Substitutions in a minibinder against a Streptomyces PRC-barrel domain containing protein

Target sequence: MDATWIWQGPASELGTDVIDYSVEAEDGSLGSVVRLSQTPGFDHLVVDAGVWKFGRSVVVPAGLVTAVDHAARTVKVRCTKDEIKGAPRFERDHDTSDLFYLSRLGAYYESLMAAPSE

Starting binder sequence: SMPSEEEFLEALKRLDPQAYRDFMEWTRKHKEGELSDEEVAENMARFVRAFARVHRGWRREERARKRGEPQ

Structure prediction before any mutation:
């Protein structure tokens, strides 16, 4: 299984209760969780990136989540805003079960998370 | 900076024609509701790896082009 798409923590911590939680990247807030999607093999969060992405949603694979804090209503992820900005754009006319989009997204994050092989 | 969807597909077809045909069939079946959850998951790693090869090739070509052209 691809670690990019698999949440490494307790399953009960990353459940549907995280909708509306703040999502924190390494360098600041990304926005808030709009949806959890559980396409088999492609668990991910859909995040409303708000003003810094002009109202666009972004898709964050579940394997990027490093912590869930239910008391603070916060989900932390292991990427920067620039890394997320470079990911394949989520277009409004695609749904989150679009396997082509998810496969491209997975390939992008795998290249970032793998050890450098220059 | 990512290739367009069409550029990804054309590159996959060139790099691995059989993976391209299998990917197109897999996505068609999913859209038509013909795949089980297990069938989606079983093929996922294969196609993610194939597109990662495409992405690495694209990045090498981008670097080569930038040697001759200013940003």
């Amino acid at each position: 299984m691809d670690a990019t798409w698999i949440w490494q923590g307790p399953a009960s911590e990353l459940g549907t209760d995280v909708i509306d939680y703040s999502v924190e990247a390494e360098d600041g807030s990304l926005g808030s969780v709009v949806r959890l999607s559980q396409t088999p093999g492609f668990d991910h969060l859909v995040v409303d990136a708000g003003v810094w992405k002009f109202g666009r949603s972004v898709v964050v694979p579940a394997g990027l989540v490093t912590a869930v804090d239910h008391a603070a209503r916060t989900v932390k992820v292991r990427c920067t805003k620039d890394e997320i900005k470079g990911a394949p754009r989520f277009e409004r006319d695609h749904d989150t079960s679009d396997l082509f989009y998810l496969s491209r997204l997975g390939a992008y994050y795998e290249s970032l998370m793998a050890a450098p092989s220059e | 900076s990512m290739p367009s969807e069409e550029e990804f597909l054309e590159a996959l077809k060139r790099l691995d024609p059989q993976a391209y045909r299998d990917f197109m069939e897999w996505t068609r079946k999913h859209k038509e509701g013909e795949l089980s959850d297990e069938e989606v998951a079983e093929n996922m790693a294969r196609f993610v790896r194939a597109f990662a090869r495409v992405h690495r090739g694209w990045r090498r070509e981008e670097r080569a082009r930038k040697r001759g052209e200013p940003q």

All structures and binding changes described here are computed predictions, not laboratory measurements.

1. His55 lies in helix 3 of the starting binder, which has no reliable placement on the target. Does His55Leu improve or worsen binding? Prediction: It improves it greatly. Leu55 rests against target Tyr108, and a nonpolar side chain meeting that ring plausibly helps anchor the helix. This variant becomes the reference, the design on which substitutions are made and against which they are judged.

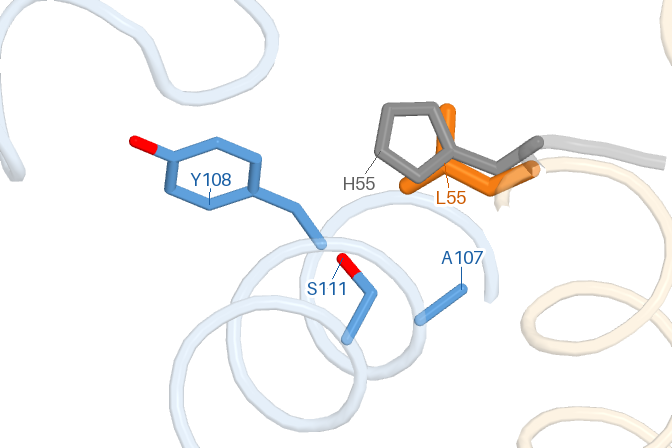
His55Leu, with the old side chain gray, the new one orange, and target Ala107, Tyr108 and Ser111 blue. The close-ups each come from a single predicted structure, whose polar contacts are dashed; some don't hold up in repeat predictions, and the text doesn't count them.

2. Binder Glu5, in helix 1, lies against target Phe100 and forms a salt bridge with target Arg104. In which direction does Glu5Ile push binding? Prediction: Downward, so the reference stays. Ile5 touches both residues but cannot pair with a charge, which probably explains the loss. Among other shifts, target Phe100 loses binder Phe8 and gains binder Thr27.

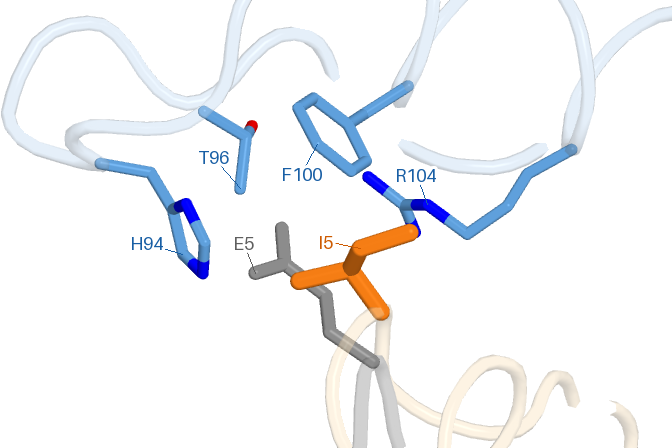
Glu5Ile beside target His94, Thr96, Phe100 and Arg104.

3. Binder Glu5 pairs with target Arg104, while Met44 in binder helix 3 touches target Trp5, Gly41 and Phe42. Would Glu5Val/Met44Leu make binding worse or better? Prediction: Probably worse. Val5 keeps only target Phe100, and Leu44 meets target Phe42, Leu102 and Ser103. The missing salt bridge is again a plausible cause, though the two substitutions cannot be separated.

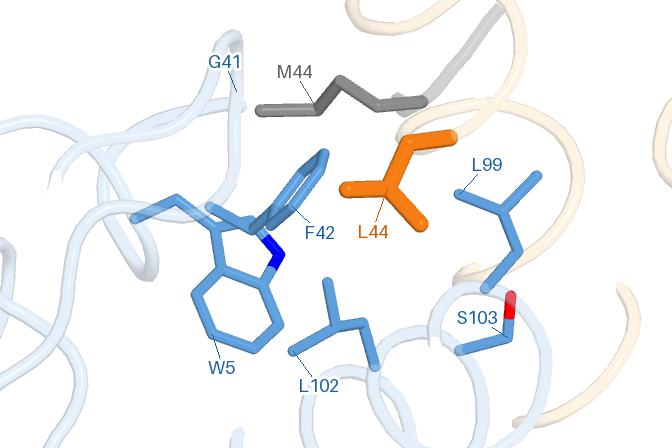
Met44Leu among target Trp5, Gly41, Phe42, Leu99, Leu102 and Ser103.

4. Met2, in a binder loop, contacts target Pro88 and Tyr108, and Phe51 in binder helix 3 contacts target Phe100 and Ser103. Does the Met2Leu/Phe51Ile variant lose or gain affinity? Prediction: It loses a great deal, and the binder has no dependable placement. Both positions stay nonpolar, which suggests that shape matters at one or both.

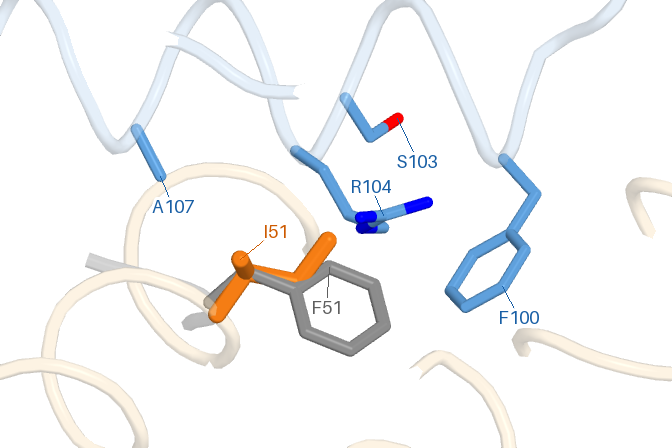
Phe51Ile with target Phe100, Ser103, Arg104 and Ala107.

5. His30, in binder helix 2, touches target Leu99 and hydrogen bonds to the backbone of target Ser97. Phe47, in binder helix 3, grazes target Ser103. What does His30Val/Phe47Thr do to affinity? Prediction: It raises it, and this variant becomes the reference. Val30 keeps target Leu99 without the hydrogen bond, and Thr47 remains marginal. Binder Phe23 and Thr27 now reach target Leu99, binder Val40 moves from there to target Pro40, and binder Val48 leaves target Ser103. Better enclosure of the leucine may explain the gain, but neither substitution can be credited alone.

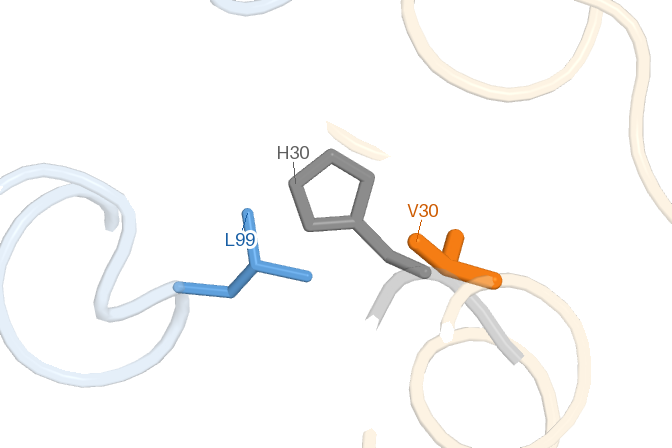
His30Val beside target Leu99, with the old binder laid onto the new pose.

6. Binder Phe51 now sits against target Phe100, Ser103 and Arg104. Is Phe51Trp better than, worse than or the same as the reference? Prediction: Far worse. Trp51 keeps those partners, but binder Leu9 loses target Phe100 and binder Thr27 loses target Leu99. The larger ring may push neighbouring contacts apart.

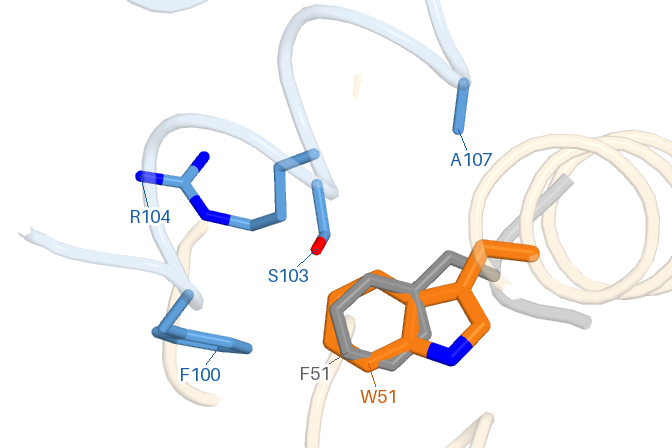
Phe51Trp with target Phe100, Ser103, Arg104 and Ala107.

7. Ser4, in a binder loop, only brushes target Arg104, and Ala41 in binder helix 3 rests on target Pro40. Does Ser4Asp/Ala41Trp improve or worsen binding? Prediction: It worsens it greatly. Asp4 forms no salt bridge with the arginine, and Trp41 trades the proline for target Met1, Ala3, Ile6 and Gly41. Tryptophan may be too bulky here, although Asp4 could contribute.

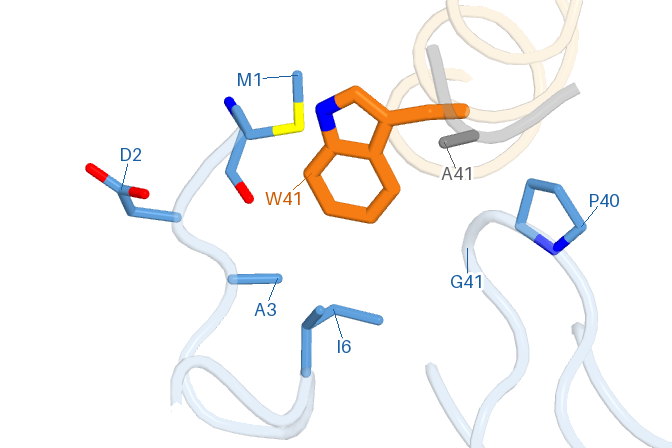
Ala41Trp among target Met1, Asp2, Ala3, Ile6, Pro40 and Gly41.

8. Phe23, in binder helix 2, spans target Leu99 and Phe100. Which way does Phe23Leu move binding? Prediction: Sharply downward. Leu23 reaches only target Phe100, which loses binder Phe8 and Phe51 while gaining binder Met24. The ring at position 23 seems to organize a nonpolar cluster that the smaller leucine cannot maintain.

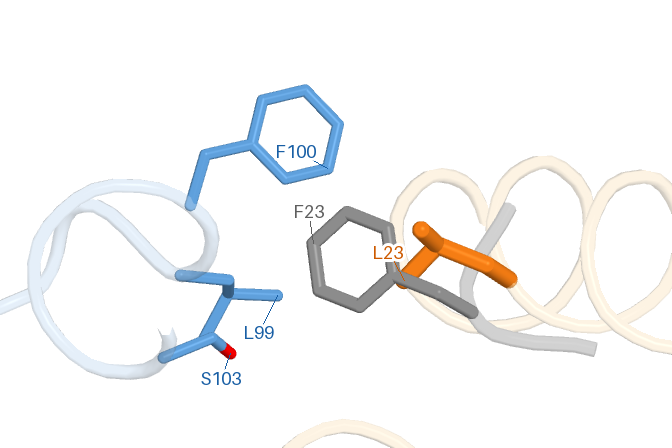
Phe23Leu beside target Leu99, Phe100 and Ser103.

9. In binder helix 3, Met44 contacts target Phe42 and Arg56 just reaches target Glu118. Would Met44Thr/Arg56Asn make binding worse or better? Prediction: Worse. Thr44 touches target Gly41 and Phe42, and Asn56 grazes target Ser111. Binder Trp26 gains target Phe42, but binder Thr27 and Val48 lose target Leu99 and Trp5, respectively. Poorer nonpolar packing may be responsible, through either substitution.

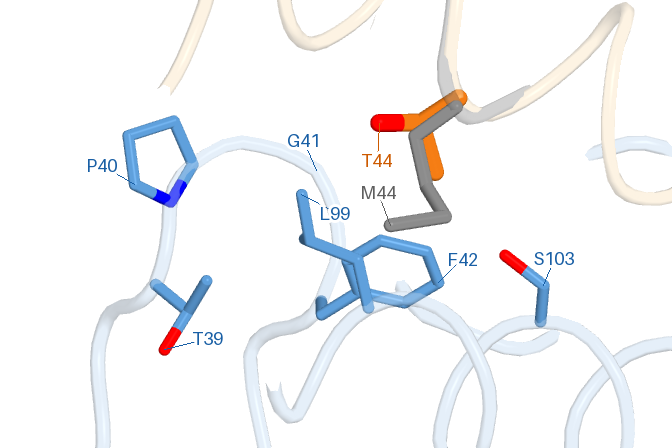
Met44Thr among target Thr39, Pro40, Gly41, Phe42, Leu99 and Ser103.

10. Phe8, in binder helix 1, shares target Phe100 and Arg104 with binder Phe51, which also touches target Ser103. Does Phe8Trp/Phe51Thr lose or gain affinity relative to the reference? Prediction: It loses heavily, and no trustworthy bound arrangement emerges. Enlarging one ring while removing the other probably disrupts their shared site.

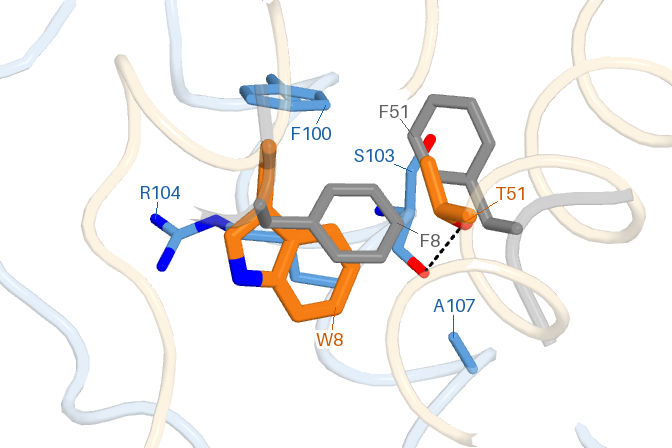
Phe8Trp/Phe51Thr with target Phe100, Ser103, Arg104 and Ala107.

11. Binder Ala41 lies against target Pro40. What does Ala41Gly do to affinity? Prediction: It lowers it. Binder Gly41 makes only faint contact with target Pro40 and Gly41. Removing the methyl group likely costs a snug contact, and glycine may also loosen the helix.

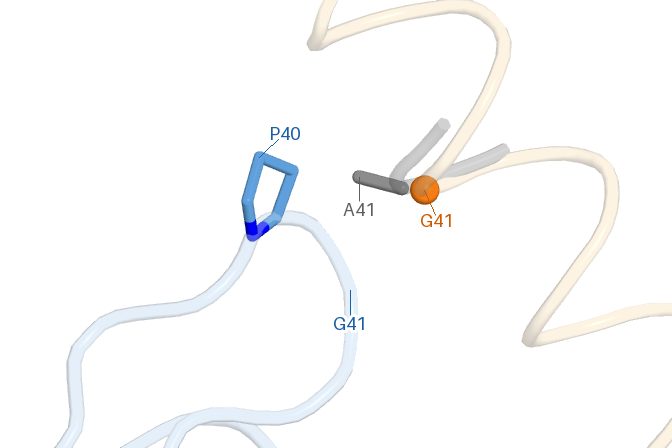
Ala41Gly beside target Pro40 and Gly41.

12. Binder Arg56 has only a glancing contact with target Glu118. Is Arg56Pro better, worse or the same for binding? Prediction: Far worse, with the binder's position on the target left uncertain. So slight a contact hardly explains this. More likely proline, which lacks a backbone amide hydrogen, disturbs helix 3.

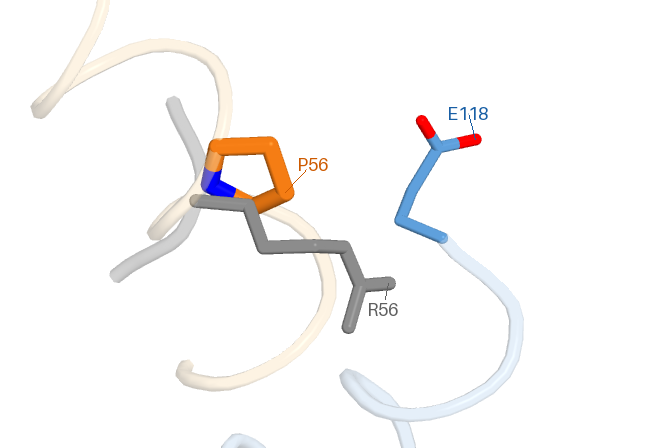
Arg56Pro with target Glu118.

13. Binder Ala41 sits on target Pro40, while binder Arg56 skims target Glu118. Does Ala41Phe/Arg56His improve or worsen binding? Prediction: It worsens it greatly. Phe41 meets target Ile6 and Gly41 instead of the proline, His56 has no stable partner, and binder Val48 loses target Trp5. This resembles the Trp41 variant and suggests limited room, though neither large residue is tested alone.

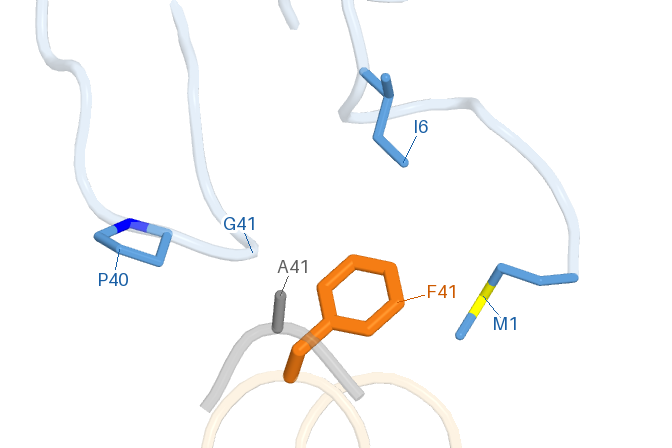
Ala41Phe among target Met1, Ile6, Pro40 and Gly41.

14. Binder Ser4 lightly touches target Arg104, and Ala52 in binder helix 3 fits against target Ala107 and Glu110. In which direction does Ser4Glu/Ala52Trp push binding? Prediction: Steeply downward, leaving no reliable complex to inspect. Tryptophan may not fit where the two helices approach closely, but an effect of Glu4 cannot be excluded.

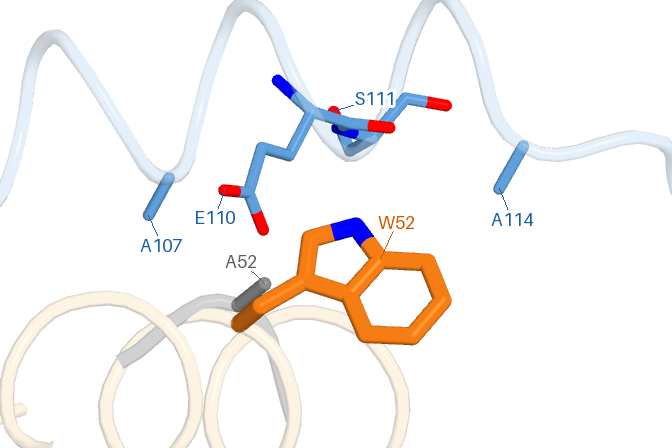
Ala52Trp with target Ala107, Glu110, Ser111 and Ala114.

15. Binder Phe8 contacts target Phe100 and Arg104, and binder Ala52 contacts target Ala107 and Glu110. Would Phe8Tyr/Ala52Val make binding worse or better? Prediction: Much worse. Tyr8 keeps both partners, while Val52 keeps only target Ala107. Binder Phe23, Val40 and Val48 lose target Leu99, Pro40 and Trp5, respectively, although binder Met44 gains target Leu102. Either enlargement might shift how the binder sits.

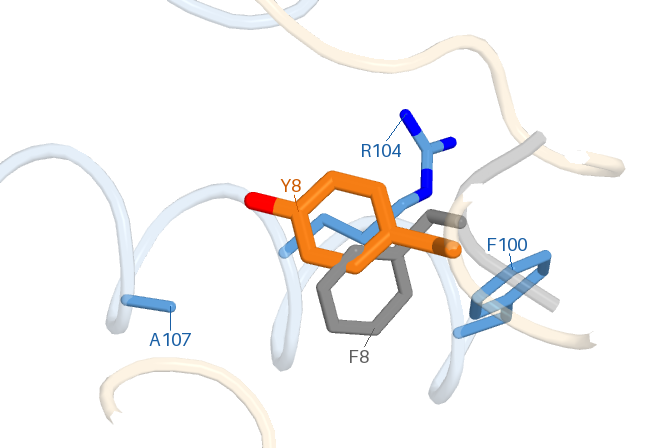
Phe8Tyr beside target Phe100, Arg104 and Ala107.

16. The ring of binder Phe8 lies against target Phe100 and Arg104. Does the variant with Phe8Tyr alone lose or gain affinity? Prediction: It loses a great deal, so Val52 is not needed for a large drop. Tyr8 retains both contacts and binder Val48 gains target Ser103, but binder Phe23 again loses target Leu99. The added hydroxyl may be poorly accommodated in this nonpolar cluster.

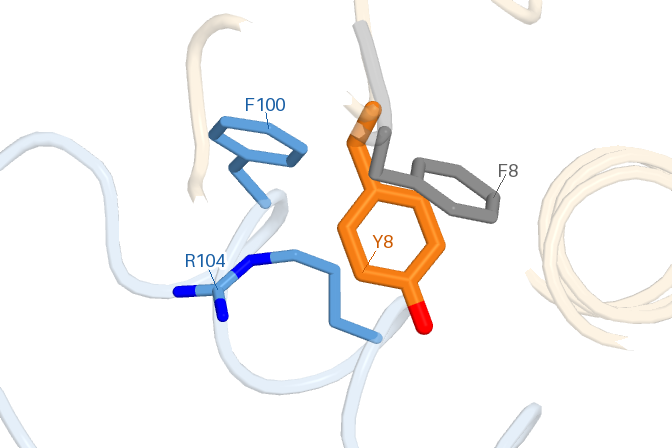
Phe8Tyr beside target Phe100 and Arg104.

17. Binder Glu5 touches target Phe100 and pairs with target Arg104, but also lies near the like charge of target Asp98. What does Glu5Leu do to affinity? Prediction: It lowers it sharply, and the binder cannot be placed with confidence. Together with the Ile5 and Val5 variants, this suggests that the salt bridge outweighs any repulsion.

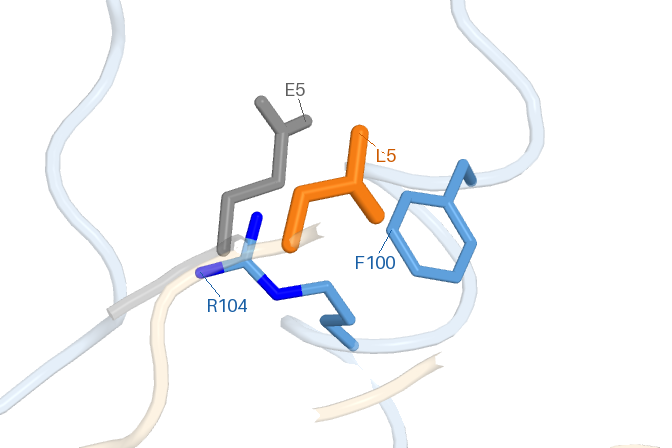
Glu5Leu beside target Phe100 and Arg104, with the variant laid onto the earlier design's pose.

18. Binder Phe51 lies across target Phe100, Ser103 and Arg104. Is Phe51Ser better than, worse than or the same as the reference? Prediction: Far worse, with no well-defined complex. A small polar side chain probably cannot cover the surface that the ring buries.

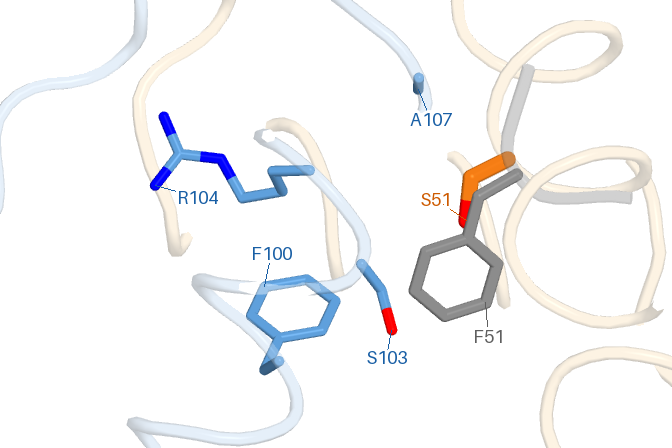
Phe51Ser with target Phe100, Ser103, Arg104 and Ala107.

The best design overall is variant 5, which carries His30Val/Phe47Thr/His55Leu. It has a confidently modelled interface and is predicted to bind far better than the start.

Final binder sequence: SMPSEEEFLEALKRLDPQAYRDFMEWTRKVKEGELSDEEVAENMARTVRAFARVLRGWRREERARKRGEPQ

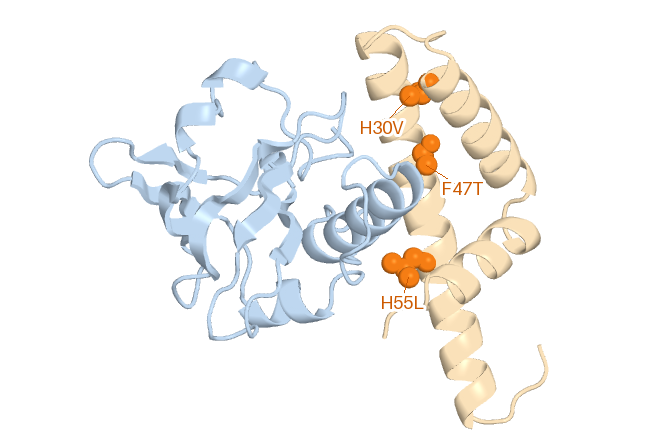
The final complex, with the target pale blue, the binder pale orange and the side chains that differ from the start as orange spheres.

The predictions favor a binder that surrounds target Leu99 and Phe100 with closely fitted, mostly nonpolar side chains. Binder positions 8, 23 and 51 each prefer phenylalanine, even over its relatives tyrosine, leucine and tryptophan, respectively. Binder Leu9, Trp26, Thr27 and Val30 complete this patch, with Val30 and Thr47 supported only as a pair. Leucine is strongly favored over histidine at binder position 55, although its contact with target Tyr108 is not evident in the final model.

Around that patch, the predictions favor glutamate at binder position 5, opposite target Arg104, and alanine at 41, against target Pro40. Binder Ala52 also appears to suit its place against target Ala107, though it is never changed alone. The modelled salt bridge from binder Arg49 to target Asp2 is untested. The changes predicted to be worth avoiding are nonpolar replacements for binder Glu5, resizing the three phenylalanines, proline at 56, and glycine or, less certainly, a large ring at 41.